# Fitting an antibody to a helical surface of SPARC-like 2

A surface that mixes oily and charged side chains poses a chemical problem: a binder must cover the oily ones without leaving buried polar groups short of partners. The site here, on SPARC-like 2 from Deuterostomia, was such a mixture, spread over helices and neighboring loops. The binder was an antibody Fv. All structures and effects described here were predicted, and none was measured.

Target sequence: NPCLQKKCLKPKGSWCQVFTGENGVQKTKCVCPRACSSKLDPVCSNYGRQYNNECLLHKEACSKRRYIKVSYYGKCLAKQAPCSKGELAEFPYRLLNWFLHLREIDEFEKVNDSSTHAFMSKRERKGLAKWRFDLLDVGKDGVLSKRDLLEFRYHLMPLEHCASEFFNQRSCDADGDQSVSLQEWIYCLVEKSEKWYE

Starting antibody: VH: QVQLQQPGAELVKPGASVKLSCKASGYNLAASFMHWVKQRPGRGLEWIGRIFPLFGKAAYNEKFKSKATLTVDKPSSTAYMALSSLTSADSAVYYCAREGLFYFPRIDYWGQGTTLTVSS VL: QAVVTQESALTTSPGETVTLTCRSSTGAVTTSHGANWVQEKPDHLFTGLIGGRNKRNPGVPARFSGSLIGDKAALTITGGQTEDEAIYFCALLIKSLWVFGGGTKLTVL

Folding the sequences together gives this model.
């Protein structure tokens, strides 16, 4: 219970453990496990990787000095089948739908009559794509860096099985410089999704 | 296989509160909205509201805003609807139903419903 | 406020084509209403058939199709089968509120 409020930042990859002090008082400590049981109690990481138990997740996190945490308990729910060619072509449409829901939630508490749309015009889709671009562009330099795209992909991977393949093909990086301009982003999401809005 | 598992029945007294559950399996709960729908015999379906489990944010039909509270418990993959100040008008079958975030607007999988009976 | 209206009952025969309709009191049903069609079979067995006006959910037979006809949303069952006997609800998204119709009881004789 005391660990529910504890965020372990150091050592990197550590997790919170409860132990009982001299007076029976429960205390917390952020630890890196050295050995883990073989008990099968599966967890899925925030990067979509399967671990046989949470201890093993944090052992690896500490070893690699990475921020890895449990995203949910049980087997990872990612699809085993590859992303098909048709599914991959549809991905920009599915991503725009996800952005619409995210914007809807963001605006939900500000507007009495939220404008939930079952259909988006091309102008609306461009605005939506730009809205998300601006949030992802942490540096505010008008491009999505290689790191911005990688972190975006990793947050999307547990939700959508085509995310890794879509961004691996560099579908949004027309000039191959491993960054994405706003124009490349709009082309990639809006122009490539047109046929699903007919 | 996507499944939404609801208890079959609840019997409660007028004035009480109840918390109805909907356990989701076969998909990531965070990748969807969860809708709640009321069905009274012979009266069709009424939309109560939806919750976005990733952020714990809910939207309600104004008719139900003072009656229903939607929550989620992400670790157990369970959505909940609490109904307060129960009257005989609240006797109905209550369904949870999923809408995937990537295919708007599509409500595809439904629970089997919980029959709530409010009786003295 | 908004009322969504469906035929109360329709009768068809195996192999026949039948069309169920869904009308809004607020005006013509458009793509923005995101029409959904849901099938209810005995013991409260609900199956989402179609959403976004015309998108079939995974596993739904191809004989089910959705469209707009005039100012209404429509569900067409091409070559109906005896197991299609059910109650069919439409739902429309009107000003951020899902509004269900009263349901159409389809009898297959």

Residues are numbered sequentially along each chain, without an antibody numbering scheme. Each design was made from, and compared with, the best one so far, called the parent.

## Heavy-chain Phe102Asn and light-chain Lys95Arg

Heavy-chain Phe102Asn with light-chain Lys95Arg underperformed the starting antibody in silico by a wide margin. In CDR-H3, Phe102 had lain against target Arg94, Trp98, Leu156, Leu159 and Glu160, its backbone hydrogen-bonded to target Asn97. Lys95, in CDR-L3, had only grazed target Asp113.

The design could not be placed reliably on the target. A small amide is a poor substitute for a ring among leucines and tryptophan, making the heavy-chain swap the likelier cause, though it was not tested alone.

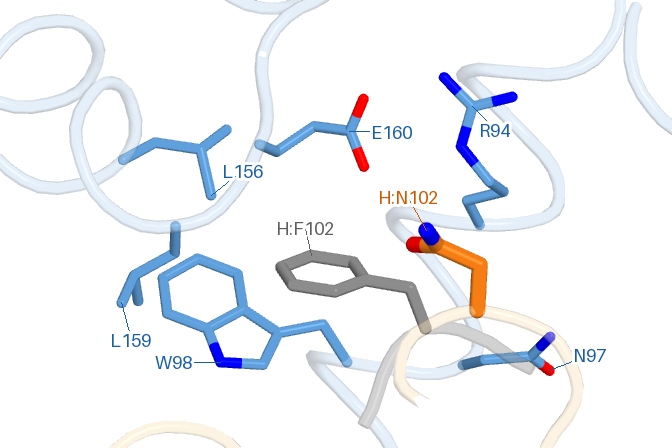
Heavy-chain Phe102Asn is overlaid on the parent's pose near target Arg94, Trp98, Leu156 and Leu159, with the old side chain gray, the new one orange and target residues blue. These views use one predicted model apiece and draw its polar contacts as dashes; the discussion ignores those that don't recur across predictions.

## Heavy-chain Phe52Ser and light-chain Thr31Asp

Heavy-chain Phe52Ser with light-chain Thr31Asp was predicted to boost binding greatly. In CDR-H2, Phe52 had touched target Leu102 and Ile105, whereas serine reached only Ile105. In CDR-L1, aspartate met target Phe119 as threonine had.

Elsewhere, heavy-chain Phe33 and Arg50 gained contact with target Phe108, and heavy-chain Glu99 hydrogen-bonded to target His101, although the backbone bond from heavy-chain Phe102 was lost. Removing a bulky ring may have let its neighbors settle against the helix, but the swaps' contributions could not be separated. This design became the parent.

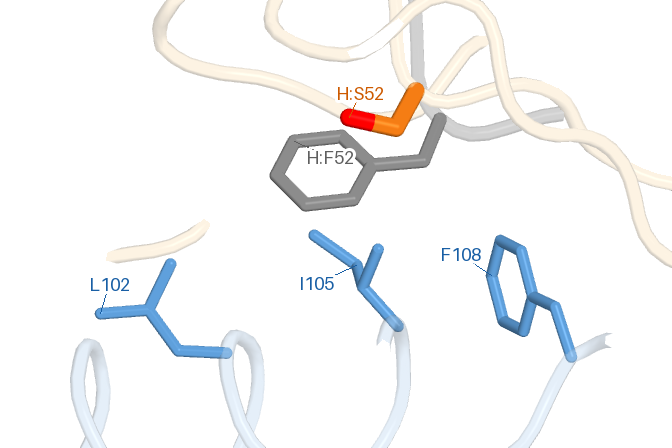
Heavy-chain Phe52Ser is shown beside target Leu102, Ile105 and Phe108.

## Heavy-chain Leu101Ser and Phe104Pro

With heavy-chain Leu101Ser and Phe104Pro, the modelled interaction became much weaker. Leu101 had rested against target Trp98 and His101 and bonded to both through its backbone. Phe104 had only brushed target Tyr93, Asn97 and Ala118 in this parent.

No dependable pose emerged. Serine offers less nonpolar surface and proline restricts the backbone, so together they may have unsettled CDR-H3.

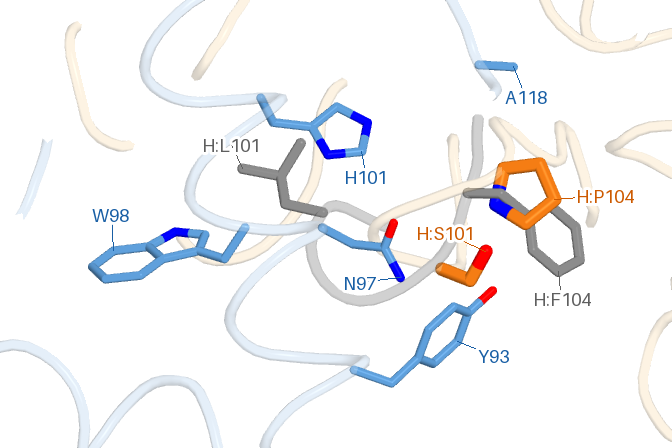
Heavy-chain Leu101Ser and Phe104Pro are overlaid on the parent's pose near target Tyr93, Asn97, Trp98, His101 and Ala118.

## Heavy-chain Leu101Ser and Tyr103Arg

Pairing heavy-chain Leu101Ser with Tyr103Arg was predicted to diminish binding sharply. Tyr103, also in CDR-H3, had hydrogen-bonded to target Glu90 and lain along target Tyr93 and Arg94.

The model left the new contacts unresolved. Arginine could in principle pair with Glu90, but it would also bring positive charge near Arg94 and give up the ring, just as the loop lost its leucine.

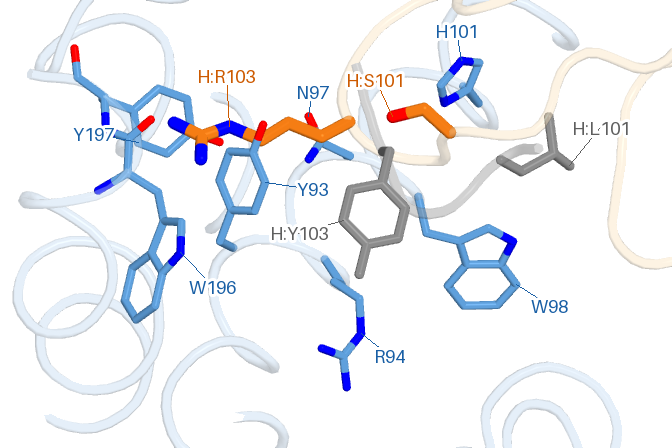
Heavy-chain Tyr103Arg and Leu101Ser are overlaid on the parent's pose near target Tyr93, Arg94, Trp98 and His101.

## Heavy-chain Leu101Ser, Tyr103Arg and Phe104Pro

Combining heavy-chain Leu101Ser, Tyr103Arg and Phe104Pro also fell far below the parent in silico, again without a trustworthy pose. The design removed a leucine and both flanking rings of heavy-chain Phe102, plausibly leaving too little to hold CDR-H3 against the helix. The parent stayed unchanged.

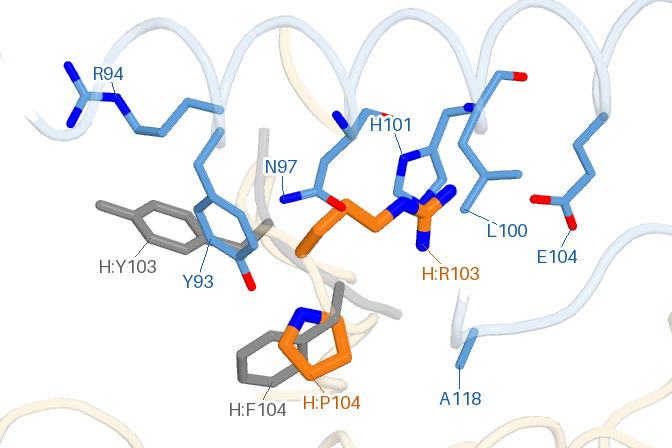
Heavy-chain Tyr103Arg and Phe104Pro are overlaid on the parent's pose near target Tyr93, Arg94, Asn97 and Ala118.

## Heavy-chain Leu101Ser, Phe104Pro and Pro105Tyr

Heavy-chain Leu101Ser, Phe104Pro and Pro105Tyr together outperformed the parent in silico. Pro105 had touched only target Ala118. Tyrosine extended that contact to target Leu100, Glu104 and His117, hydrogen-bonding to Glu104 and the His117 backbone. Its ring and hydroxyl suited this partly oily, partly polar junction of helix and loop.

Heavy-chain Ser101 stayed against target Trp98 and His101, bonding to the latter, while heavy-chain Pro104 met target Asn97. Heavy-chain Leu54 reached target Trp98 and heavy-chain Phe102 regained its backbone bond, though heavy-chain Glu99 lost its bond to target His101.

Because the first two swaps had fared badly as a pair, Pro105Tyr made the difference in this background. All three were carried into the new parent.

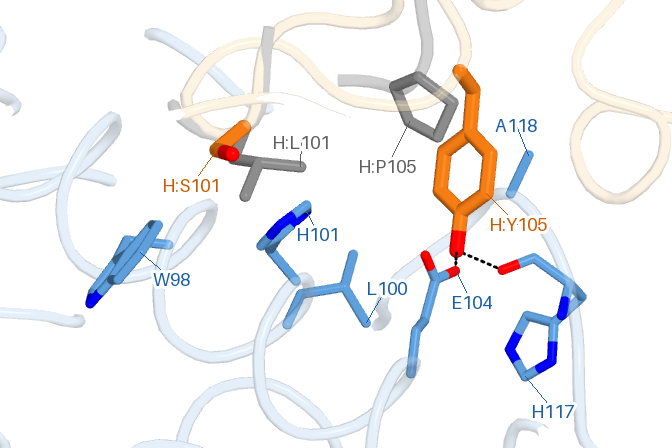
Heavy-chain Pro105Tyr and Leu101Ser are shown with target Trp98, Leu100, His101, Glu104, His117 and Ala118.

## Heavy-chain Leu54Tyr and Tyr105Arg

The modelled interaction weakened with heavy-chain Leu54Tyr and Tyr105Arg. In CDR-H2, Leu54 had touched target Trp98, but tyrosine found no lasting contact. Arg105 formed a salt bridge with target Glu104 and still engaged the target's His117 backbone and Ala118, yet lost target Leu100. Heavy-chain Ala31 also left target Leu159. The added charge pair apparently did not repay the lost nonpolar contact.

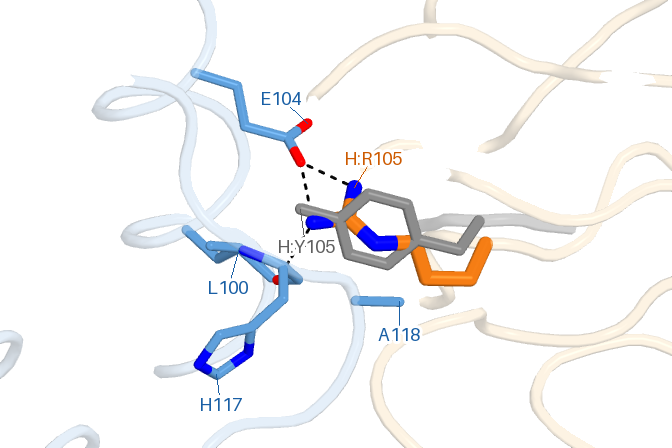
Heavy-chain Tyr105Arg is shown with target Leu100, Glu104, His117 and Ala118.

## Heavy-chain Phe102Tyr and Tyr105Val

Heavy-chain Phe102Tyr with Tyr105Val brought a large predicted drop in binding. Tyr102 left the target's Trp98, Leu156 and Leu159 patch and merely skimmed target Tyr93 and Asn97. Val105 made no persistent contact.

Heavy-chain Tyr103 found new partners in target Phe119 and Met120, but heavy-chain Asn28 and Ala31 lost target Leu159. The added hydroxyl may have fitted the oily patch poorly, and valine lacked tyrosine's reach and hydroxyl. Either could have driven the loss.

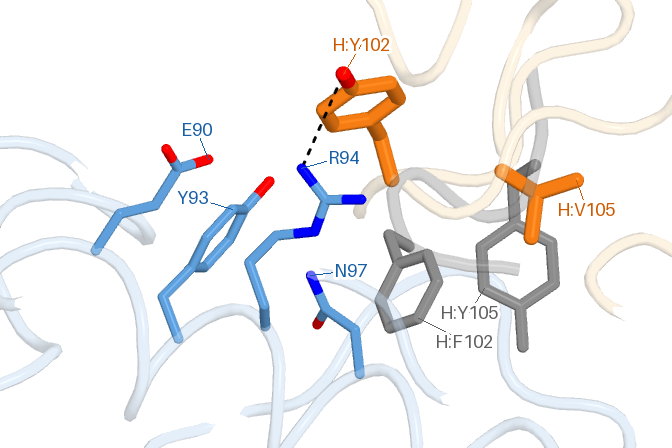
Heavy-chain Phe102Tyr and Tyr105Val are shown near target Glu90, Tyr93, Arg94 and Asn97, with the parent overlaid on the new pose.

## Heavy-chain Ser32Leu and Tyr105Ser

The design carrying heavy-chain Ser32Leu and Tyr105Ser underperformed heavily in silico. Ser32, in CDR-H1, had made only glancing contact with target His101, and the new design had no well-defined pose. Ser105 retained a hydroxyl but was probably too short to span target Glu104 and His117. Crowding by Leu32 could also have contributed.

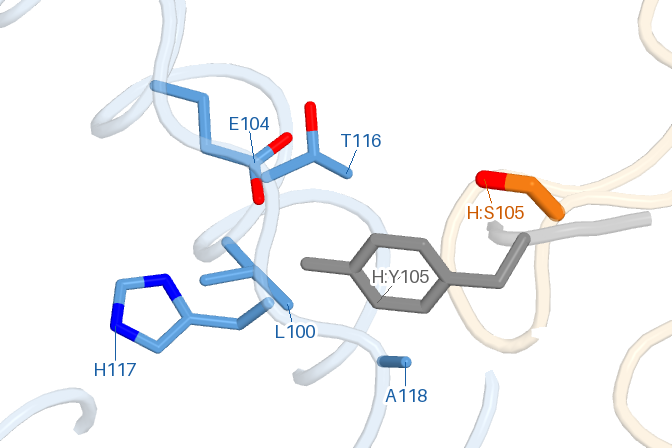
Heavy-chain Tyr105Ser is shown near target Leu100, Glu104, His117 and Ala118.

## Heavy-chain Arg50Ile and Ser52Gly, light-chain Ser96Gly

Heavy-chain Arg50Ile and Ser52Gly with light-chain Ser96Gly made the modelled interaction far weaker. In CDR-H2, Arg50 had formed a salt bridge with target Glu104 and leaned on target Phe108. In CDR-L3, Ser96 had hydrogen-bonded to target Thr116.

The antibody adopted a different pose, with Ile50 against target Ile105, Gly52 scarcely reaching that residue and Gly96 grazing target Phe108. The lost polar pairings may have helped set its orientation.

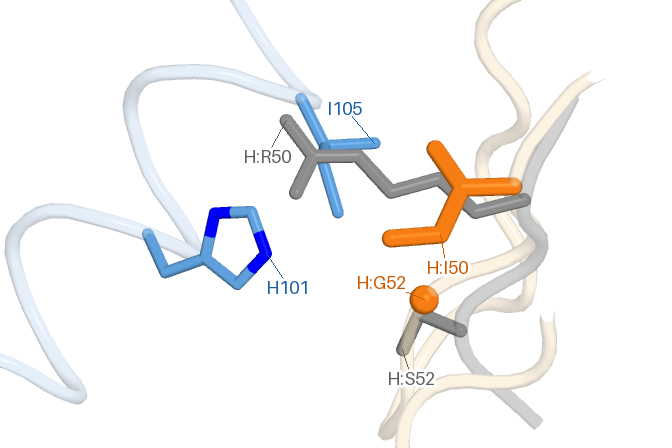
Heavy-chain Arg50Ile and Ser52Gly are shown near target His101 and Ile105, with the parent overlaid on the new pose.

## Heavy-chain Phe33Gln and Ala58Met, light-chain Gly34Lys

Predicted binding fell steeply with heavy-chain Phe33Gln and Ala58Met plus light-chain Gly34Lys. In CDR-H1, Phe33 had spanned target His101, Ile105 and Phe108, whereas glutamine kept only His101. Met58 remained marginal near target Phe108, as did Lys34 near target Ala118 and Phe119.

Heavy-chain Arg50 also lost its salt bridge, and heavy-chain Tyr105 lost target Leu100. The ring at heavy-chain position 33 may therefore have supported the surrounding interface, although the other swaps could share responsibility.

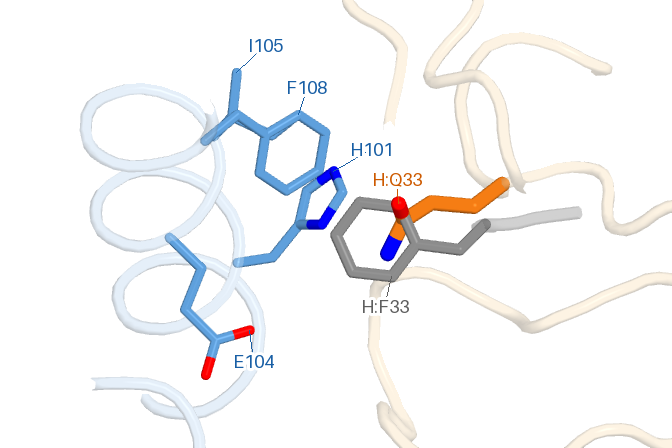
Heavy-chain Phe33Gln is shown with target His101, Glu104, Ile105 and Phe108.

## Heavy-chain Asn28Asp and Ser101Asn, light-chain Ser96Phe

Heavy-chain Asn28Asp and Ser101Asn with light-chain Ser96Phe lagged far behind the parent in silico. In CDR-H1, Asn28 had hydrogen-bonded to the backbone of target Pro158. Aspartate, whose charged side chain cannot donate such a bond, only brushed target Tyr72 and Leu159. Asn101 preserved serine's contacts.

Phe96 touched target Val111, Asp113 and Thr116 but gave up the bond to Thr116, and heavy-chain Phe33 lost target Phe108. Broader contact at the edge seemingly did not offset these losses.

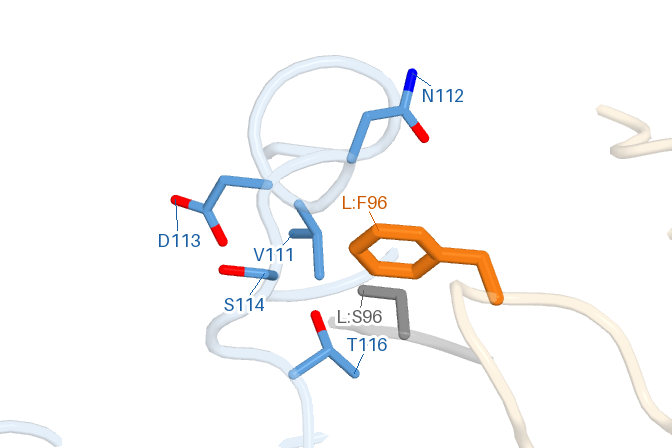
Light-chain Ser96Phe is shown with target Val111, Asp113 and Thr116.

## Heavy-chain Arg50Trp, Ser52Met and Ala59Met

Heavy-chain Arg50Trp, Ser52Met and Ala59Met, all in CDR-H2, were predicted to diminish binding substantially. Trp50 kept target Phe108 but could not form the salt bridge with target Glu104. Met52 and Met59 simply retained their predecessors' partners, target Ile105 and Phe108.

Heavy-chain Lys57 gained a salt bridge with target Glu109, while heavy-chain Phe33 lost target Phe108. The extra bulk may have displaced useful neighbors.

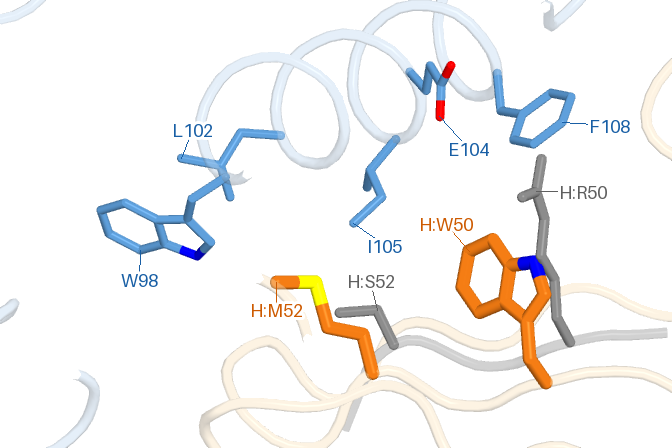
Heavy-chain Ser52Met and Arg50Trp are shown with target Leu102, Glu104, Ile105 and Phe108.

## Heavy-chain Phe33Ile and light-chain Asp31Ala

With heavy-chain Phe33Ile and light-chain Asp31Ala, the modelled interaction weakened greatly. The pose shifted, leaving Ile33 against target Trp98 and Ile105 but away from His101 and Phe108. Light-chain Ala31 no longer held target Phe119, and the heavy-chain Arg50 salt bridge disappeared. Isoleucine is oily but lacks a flat ring, so shape may have mattered, though neither swap was isolated.

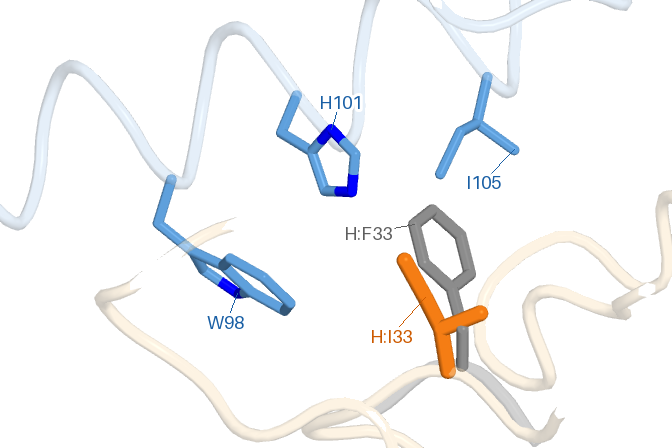
Heavy-chain Phe33Ile is shown near target Trp98, His101 and Ile105, with the parent overlaid on the new pose.

## The resulting antibody

The best design carried heavy-chain Phe52Ser, Leu101Ser, Phe104Pro and Pro105Tyr, plus light-chain Thr31Asp. It far outperformed the starting antibody in silico, with a confidently modelled interface.

Final antibody: VH: QVQLQQPGAELVKPGASVKLSCKASGYNLAASFMHWVKQRPGRGLEWIGRISPLFGKAAYNEKFKSKATLTVDKPSSTAYMALSSLTSADSAVYYCAREGSFYPYRIDYWGQGTTLTVSS VL: QAVVTQESALTTSPGETVTLTCRSSTGAVTDSHGANWVQEKPDHLFTGLIGGRNKRNPGVPARFSGSLIGDKAALTITGGQTEDEAIYFCALLIKSLWVFGGGTKLTVL

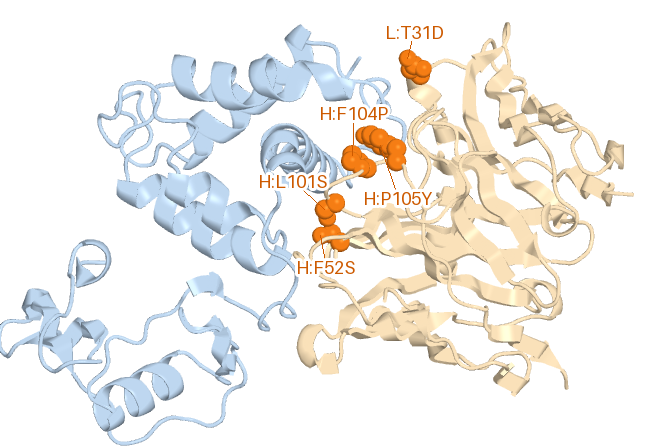
The final complex is shown with the target pale blue, the antibody pale orange and the side chains that differ from the start as orange spheres.

## What this target wants from a binder

The predictions favored well-placed heavy-chain rings: Phe102 against target Trp98, Leu156 and Leu159; Phe33 across target His101, Ile105 and Phe108; and Tyr103 beside target Glu90 and Arg94. Heavy-chain Tyr105 had the most direct support, joining the target's Leu100 and Glu104 to its His117 loop.

They also favored specific polar partners: heavy-chain Arg50 for target Glu104, heavy-chain Asn28 for the target's Pro158 backbone, and light-chain Ser96 for target Thr116. A small serine suited heavy-chain position 52, accompanied by light-chain Asp31 beside target Phe119.

The models argued against replacing those rings, crowding CDR-H2, trading away the salt bridge to target Glu104, or using heavy-chain Ser101 and Pro104 without Tyr105. Since every design combined swaps, most of these preferences remained inferences about individual positions.